The target is a nuclear transport factor 2 family protein from Sphingobacteriaceae.

Target sequence: MKSNREIIIAFNTAFDNSNSYDIAKFIADHFEWHLLGDSVIKGKENVLQFFADHPDMRVITVTKDHIIVDGDSASVAGEVQCTDKTGQIYDMYYCDVYELANGLITKMISYTVNKKK

Starting nanobody, numbered sequentially along the chain: QVKLEESGGGLVQAGGSLRLSCAASGSKFSTYKMGWFRQAPGKEREFVADINGEGDSTYYADSVKGRFTIYRDNYKNTVYLQMNSLKPEDTAVYYCNADIQRFGLDYWGQGTQVTVSS

This is the structural model for those sequences.
């Protein structure tokens, strides 16, 4: 049985690689992804469809500067560079806050700050 | 993966009204924050208004607050900009935007011209 810390680390690896098969293993059916300022994607199927709809989106680099796990709550913060279909690079600071239950992630709340150039 | 098509622009007298529409196709519309921007000749593109995916949080530039209203219909995959009390200063090409900040996903329409005459 994986600890919540092990679950968060493995999920982040799958998420950063857009590996929908592995992502699905770590999230509850009723998982919610709160993209603060933008929208909420509700349900495992809709989250997996999001990755299927954006095959050219990918992480170029990512750091995990802070990993905090306390009971059924966690946060991971760092820096990330993403690219889109056009090859444009987007640089961001991020903090993802998690809730877990029964060894599955039930909520992810993403805080994003664009780096200005 | 998202295509945006604006419509509803045109020529209108000062004090008049127009409603812009932006139809989206492709990915699930409710996933995106939708916005309107405008660009007058020789000026930088400037923010006008936006609305979150759920449609319950909006934000307006000071220059249009109280005169413009953004709203969306997630069944029709369309975002609207109702523009009232139009001024010649509102003359610009208006662009629709769909955005997800977490991944830098940012899509733009072709623009629709709004011209406000005295």
């Amino acid at each position: 049985m994986k600890s919540n810390r092990e679950i968060i680390i493995a999920f982040n690896t799958a998420f950063d690689n857009s590996n929908s098969y592995d992502i699905a293993k770590f999230i509850a059916d009723h998982f919610e992804w709160h993209l603060l300022g933008d929208s909420v994607i509700k349900g495992k199927e809709n989250v997996l469809q999001f990755f299927a709809d954006h095959p050219d989106m990918r992480v170029i680099t990512v750091t995990k500067d802070h990993i905090i796990v306390d009971g059924d709550s966690a946060s991971v913060a760092g820096e990330v560079q993403c690219t889109d279909k056009t090859g444009q690079i987007y640089d961001m600071y991020y903090c993802d806050v998690y809730e877990l239950a029964n060894g599955l992630i039930t909520k992810m709340i993403s805080y994003t700050v664009n780096k200005k150039k | 993966q998202v295509k945006l098509e604006e419509s509803g622009g045109g020529l209108v007298q000062a004090g008049g009204s127009l409603r812009l529409s932006c139809a989206a196709s492709g990915s699930k519309f409710s996933t995106y924050k939708m916005g309107w921007f405008r660009q007058a000749p020789g000026k930088e593109r400037e923010f006008v208004a936006d609305i979150n995916g759920e449609g319950d949080s909006t934000y307006y530039a000071d220059s249009v607050k109280g005169r413009f209203t953004i709203y969306r219909d997630n069944y029709k995959n369309t975002v609207y900009l109702q523009m009232n009390s139009l001024k010649p200063e509102d003359t610009a090409v208006y662009y629709c935007n769909a955005d997800i900040q977490r991944f830098g996903l940012d899509y733009w329409g072709q623009g629709t011209q709004v011209t406000v005459s005295s």

Every effect reported here rests on a computed assessment of a predicted interface, so neither structures nor outcomes are measured.

## Variant 1: positions 27, 102 and 107

The starting design, the first incumbent, receives S to A at position 27, R to L at position 102 and Y to K at position 107, which together are computed to be strongly unfavorable. In the incumbent, R102 of CDR3 lies against target L35 and S110 and forms a salt bridge with D96. Binder S27 rests on target D53, and binder Y107 grazes target H54. The variant cannot be placed reliably, so its contacts are unknown. Losing the salt bridge is a plausible cause, although no edit is isolated.

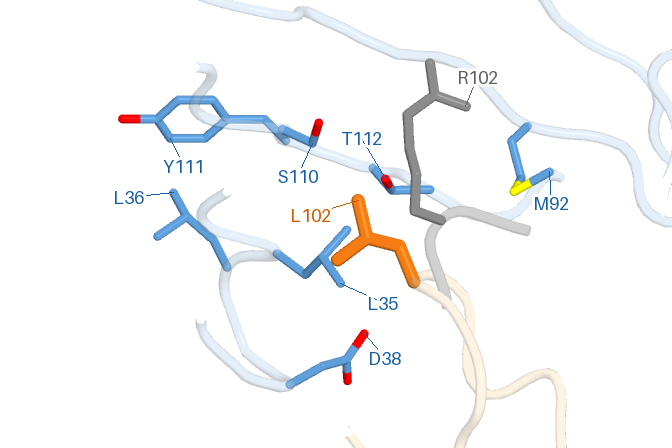
R (gray) to L (orange) at position 102, overlaid on the earlier design's pose, with target residues including L35 and S110 in blue. Here and below, any dashes link polar atoms that lie close in one sampled model; a bond that most other predictions lack is treated as absent in the text.

## Variant 2: position 100

I to S at position 100, in CDR3, is computed to be highly unfavorable. The isoleucine sits against target L35 and F50, whereas the serine variant has no dependable binding geometry. A small polar side chain probably leaves this hydrophobic patch poorly covered.

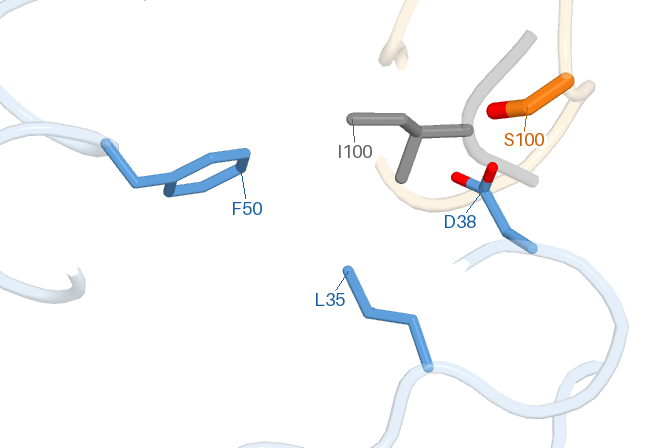
I to S at position 100, with target L35, D38 and F50.

## Variant 3: positions 28, 54 and 101

Combining K to I at position 28, E to D at position 54 and Q to G at position 101 is computed to be unfavorable by a wide margin. Binder K28 only brushes target N46 and D53, but E54 engages target S39 and V40, and Q101 hydrogen-bonds to target D38 through both backbone and side chain. No trustworthy complex emerges for the variant. Aspartate shortens the reach of CDR2, while glycine removes a side chain and may loosen CDR3, but their contributions cannot be separated.

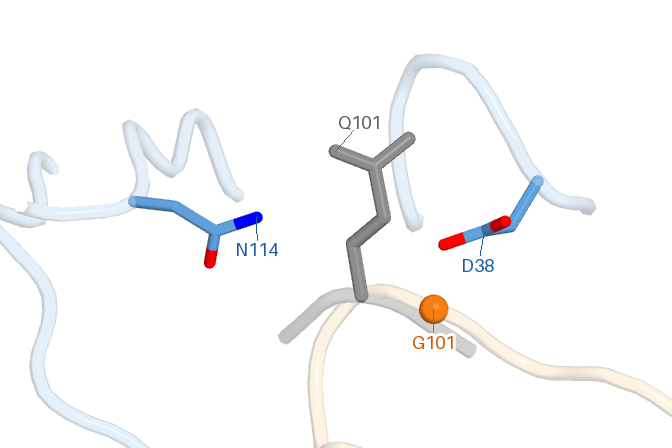
Q to G at position 101, with target D38 and N114.

## Variant 4: position 54

On its own, E to S at position 54 is computed to be strongly unfavorable. This CDR2 glutamate lies along target strand residues S39 and V40 and hydrogen-bonds to the V40 backbone. With serine, the binder's placement becomes uncertain. Serine can also form hydrogen bonds, but it is probably too short to reach the same partner.

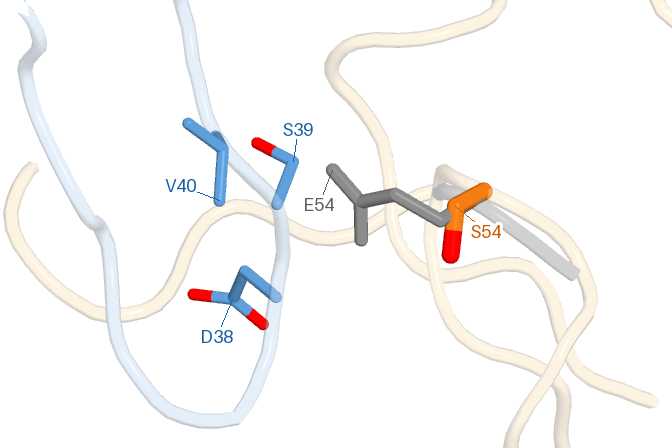
E to S at position 54, beside target D38, S39 and V40.

## Variant 5: position 52

A large unfavorable effect is computed for N to R at position 52. The CDR2 asparagine makes only glancing contact with target G37 and D38, and the arginine variant yields no reliable arrangement. Although a positive charge might seem suited to D38, so long a side chain may crowd the place where binder G53 meets the target backbone.

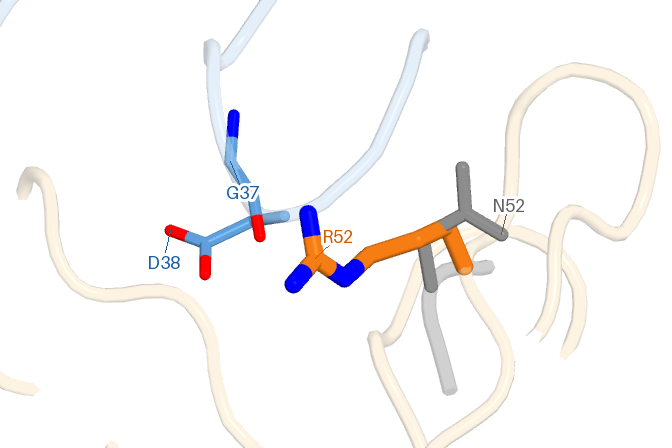
N to R at position 52, near target G37 and D38.

## Variant 6: position 31

In CDR1, T to L at position 31 is computed to be very unfavorable. The threonine nestles against target I41 and F50 while its backbone hydrogen-bonds to target S39. The leucine variant cannot be positioned with confidence. Leucine matches the hydrophobic surroundings, but its bulk may push the binder backbone away from S39.

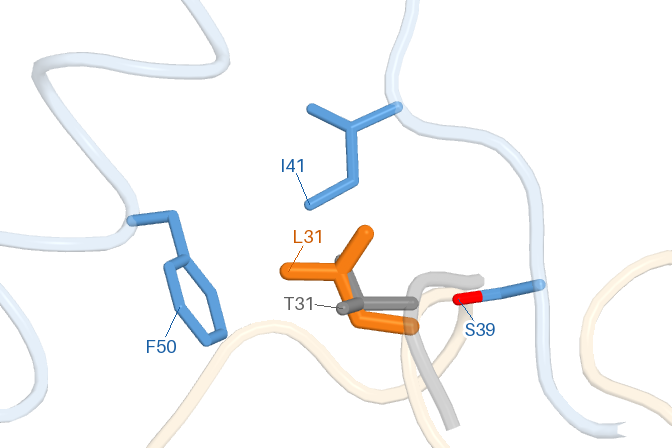
T to L at position 31, with target S39, I41 and F50.

## Variant 7: position 103

F to G at position 103 is computed to be severely unfavorable. The CDR3 phenylalanine occupies a hydrophobic pocket lined by target F15, W33, F50 and M57, and without it no convincing complex is predicted. Glycine presumably leaves the pocket empty and makes the loop more flexible.

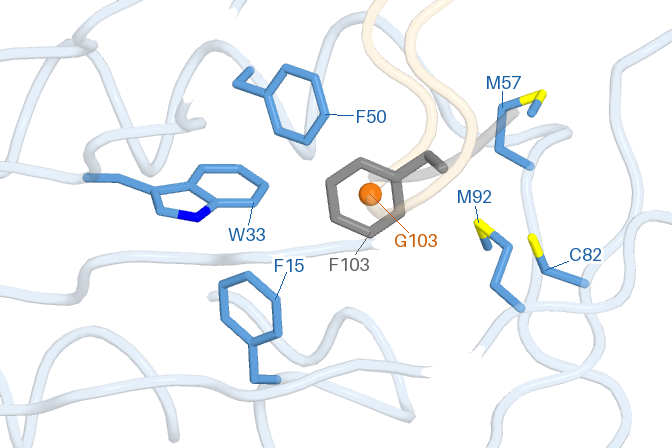
F to G at position 103, among target F15, W33, F50 and M57.

## Variant 8: position 31

The computed effect of T to I at position 31 is strongly unfavorable. The threonine's contacts with target S39, I41 and F50 give way to an uncertain placement. Isoleucine keeps the β-branched shape of threonine but is larger and lacks the hydroxyl. Together with the leucine result, this suggests either limited room or a need for the hydroxyl.

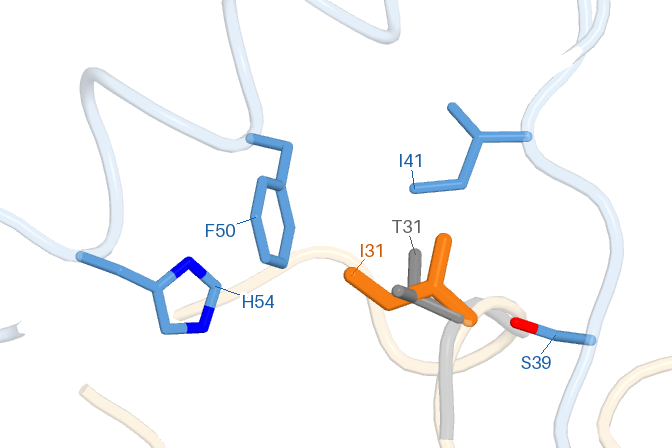
T to I at position 31, with target S39, I41, F50 and H54.

## Variant 9: position 30

S to R at position 30 is computed to be highly unfavorable, and the starting design remains the incumbent. This CDR1 serine scarcely reaches target S39, yet the arginine variant has no reliable binding mode. So marginal a contact does not explain the loss.

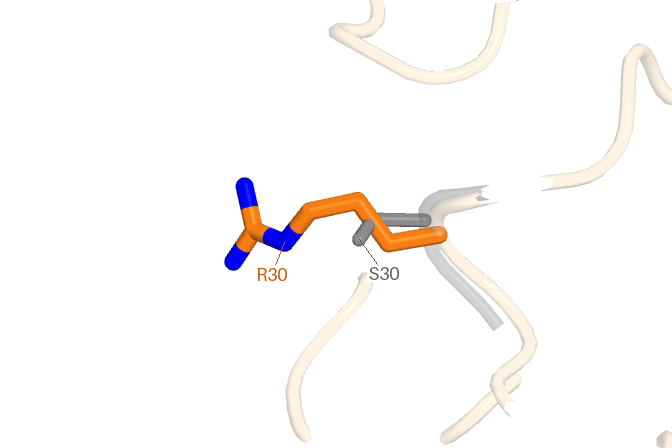
S to R at position 30, with no target residue close enough to be drawn.

## Variant 10: position 103

F to M at position 103 is computed to be favorable, and this variant becomes the incumbent. Methionine contacts the same target residues as phenylalanine: F15, W33, F50 and M57. Elsewhere, binder D106 comes to rest on target Y90, while binder Q101 loses its packing against target D38. A flexible thioether side chain may fit the pocket more easily than a rigid ring, letting CDR3 settle differently while the hydrophobic surface stays covered.

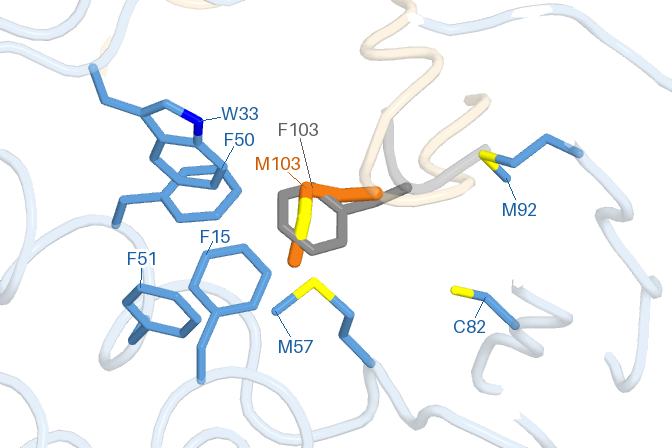
F to M at position 103, among target F15, W33, F50 and M57.

## Variant 11: positions 27, 31 and 101

Together, S to A at position 27, T to V at position 31 and Q to K at position 101 are computed to be favorable, and all three pass into the incumbent. Binder A27, like the serine before it, only skims target D53 and H54. Binder V31 keeps the backbone hydrogen bond to target S39 and the contact with I41, and adds one with F50 that threonine lacks in variant 10. Binder K101 retains the backbone hydrogen bond to target D38 and the contact with T112, and gains a salt bridge to D38. Binder E54 also picks up packing against target V40.

The charge pair and the hydrophobic contact are both plausible contributors, but neither can be credited alone. That valine is accommodated suggests that size, more than loss of the hydroxyl, is the difficulty with leucine and isoleucine.

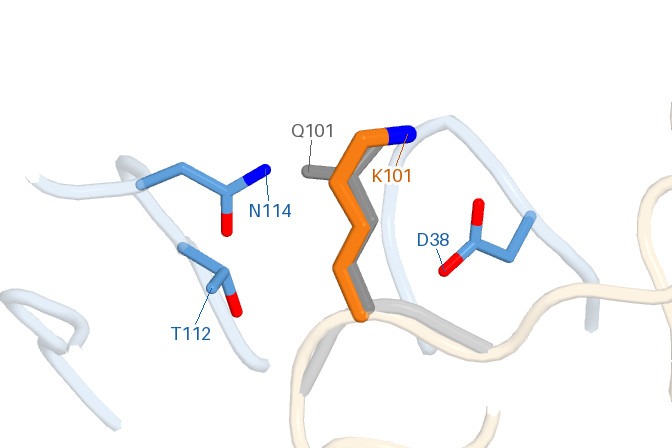
Q to K at position 101, with target D38, T112 and N114.

## Variant 12: positions 26, 32 and 104

A strongly unfavorable outcome is computed for G to T at position 26, Y to S at position 32 and G to V at position 104. In the incumbent, Y32 hydrogen-bonds to target H54, G26 grazes target D53, and G104 lightly meets target C82, Y90 and M92. The variant's contacts cannot be assigned. Serine probably falls short of H54, and replacing either glycine with a branched residue could strain its loop, so the cause remains open.

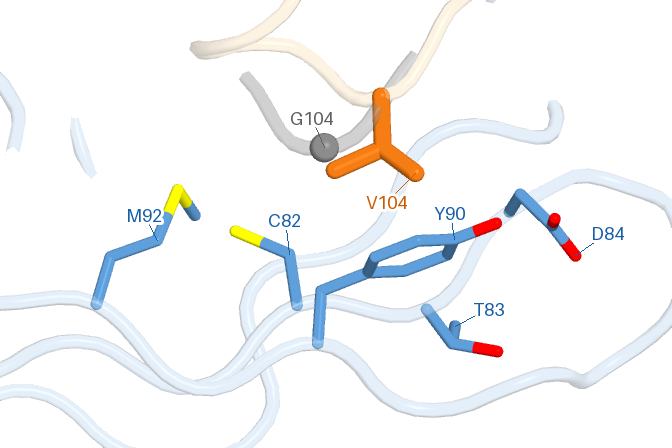
G to V at position 104, near target C82, Y90 and M92.

## Variant 13: positions 54, 105 and 107

E to D at position 54, L to M at position 105 and Y to D at position 107 are jointly computed to be very unfavorable. Binder E54 bonds to the backbone of target V40, L105 covers target F50, H54 and M57, and Y107 just reaches target H54. No secure placement survives the edits. Every variant that shortens E54 fares poorly, consistent with a need for its reach, but the altered shape at 105 or the new charge at 107 could also be responsible.

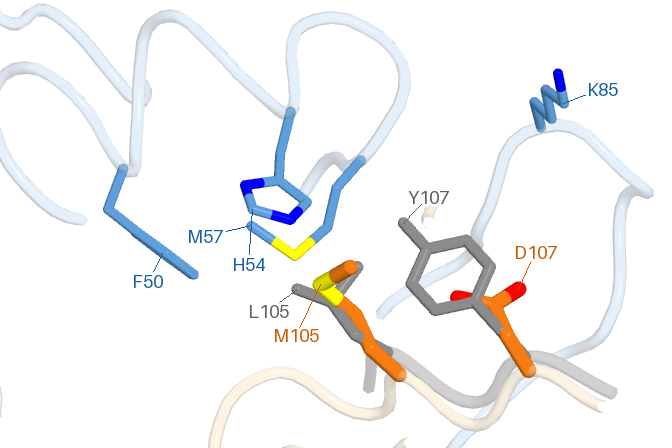
L to M at position 105 and Y to D at position 107, with target F50, H54, M57 and K85.

## Variant 14: position 103

The reversion M to F at position 103 is computed to be unfavorable, so methionine stays. Both side chains touch target F15, W33, F50 and M57, and the contacts alone do not explain the difference. The predicted preference for methionine nevertheless holds in two sequence backgrounds, which points to a subtler matter of fit within the pocket.

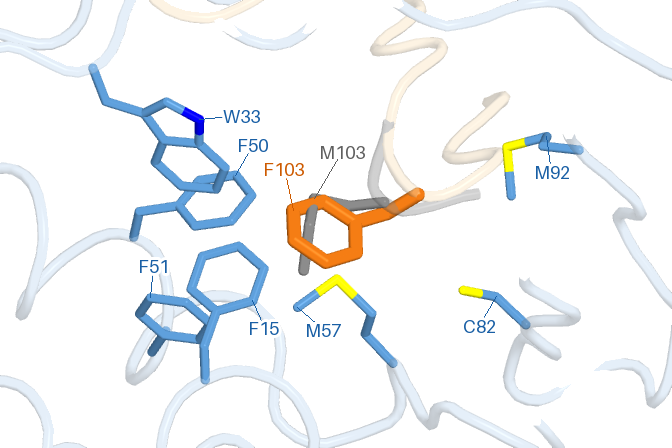
M to F at position 103, among target F15, W33, F50 and M57.

## Variant 15: positions 32, 102 and 104

The combination of Y to W at position 32, R to K at position 102 and G to R at position 104 is computed to be severely unfavorable. In the incumbent, Y32 bonds to target H54, R102 lies across target L35, Y94 and S110 while pairing with D96, and G104 skirts target C82, Y90 and M92. The variant gives no dependable complex. Tryptophan lacks the tyrosine hydroxyl, lysine keeps the charge but not the flat guanidinium group, and arginine needs far more room than glycine. Any of these could matter.

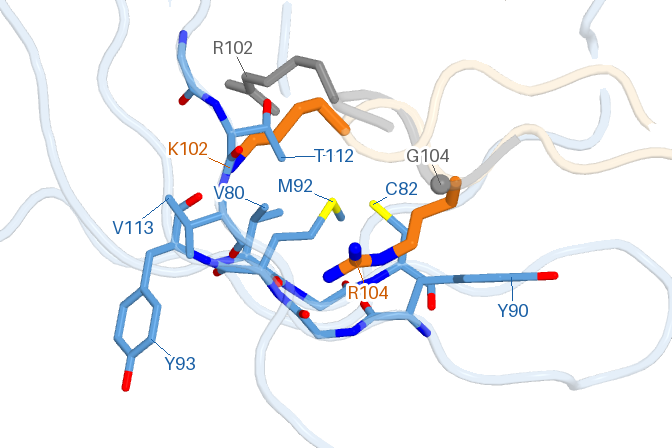
R to K at position 102 and G to R at position 104, overlaid on the earlier design's pose, with target residues including C82, Y90, M92 and T112.

## Variant 16: position 99

D to G at position 99, in CDR3, is computed to be favorable and is carried into the incumbent. The aspartate holds a negative charge close to that of target D38, whereas glycine makes only faint contact with it. Framework residue Q1 of the binder also gains a contact with target K85. Relief of charge repulsion is the simplest interpretation, although added backbone freedom may help.

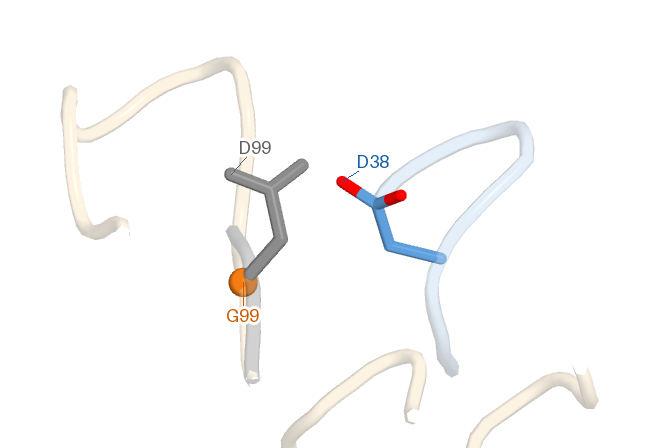
D to G at position 99, beside target D38.

## Variant 17: position 52

For N to G at position 52, the computed effect is strongly unfavorable, and the incumbent stands. Both residues make only slight contact with target D38, and the losses appear elsewhere. Binder G53 gives up its backbone-to-backbone hydrogen bond with D38, E54 no longer rests on target S39, and Q1 leaves target K85. Since arginine also fares badly here, asparagine may serve to hold CDR2 in the shape its neighbors need.

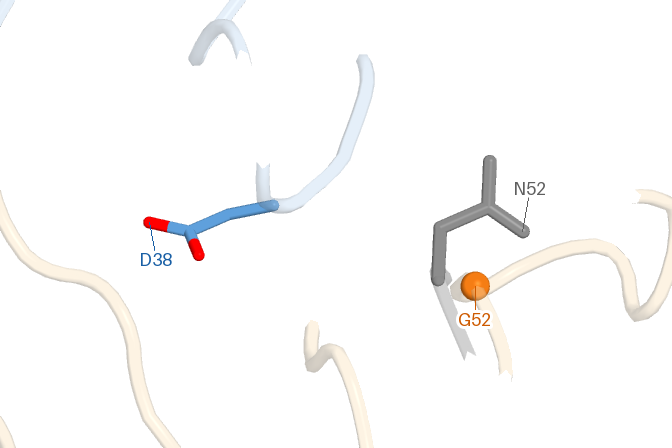
N to G at position 52, beside target D38.

## The resulting design and the target's preferences

The best design is variant 16, which is computed to be far more favorable than the start. It carries S to A at position 27, T to V at position 31, D to G at position 99, Q to K at position 101 and F to M at position 103.

Final sequence: QVKLEESGGGLVQAGGSLRLSCAASGAKFSVYKMGWFRQAPGKEREFVADINGEGDSTYYADSVKGRFTIYRDNYKNTVYLQMNSLKPEDTAVYYCNAGIKRMGLDYWGQGTQVTVSS

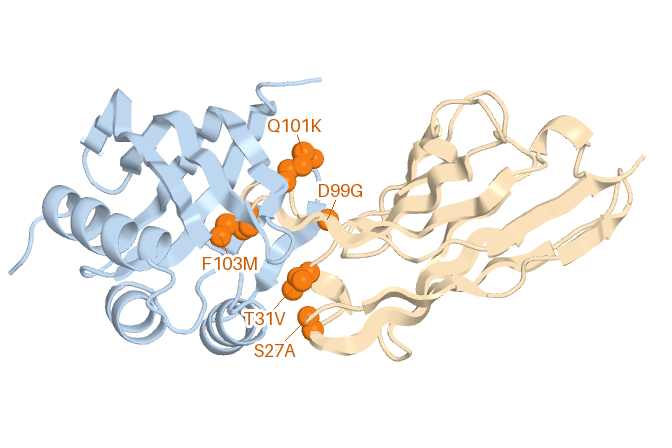
The whole final complex, with the target in pale blue, the binder in pale orange and the side chains that differ from the start as orange spheres.

The predictions favor a binder whose CDR3 covers the hydrophobic surface around target F50. Methionine at 103 suits the pocket of target F15, W33, F50 and M57 better than phenylalanine does, with binder I100 and L105 covering the adjoining surface. Around this core, they favor charges that complement the target: arginine at 102 against D96, lysine at 101 against D38, and glycine in place of an acid at 99. The evidence for 101 and 102 comes only from contacts and combined edits.

Along target residues 38 to 41, the predictions favor preserving hydrogen bonds that involve the backbone. This calls for a compact threonine or valine at binder position 31, asparagine at 52 beside G53, and the full length of glutamate at 54. Binder Y32 and G104 are prudent to keep, though neither is edited alone.

The predictions disfavor stripping the hydrophobic side chains at 100 or 103, enlarging 31, shortening 54, and placing arginine at 30 or 52. As those last two positions show, a residue that hardly contacts this target is not necessarily free to change.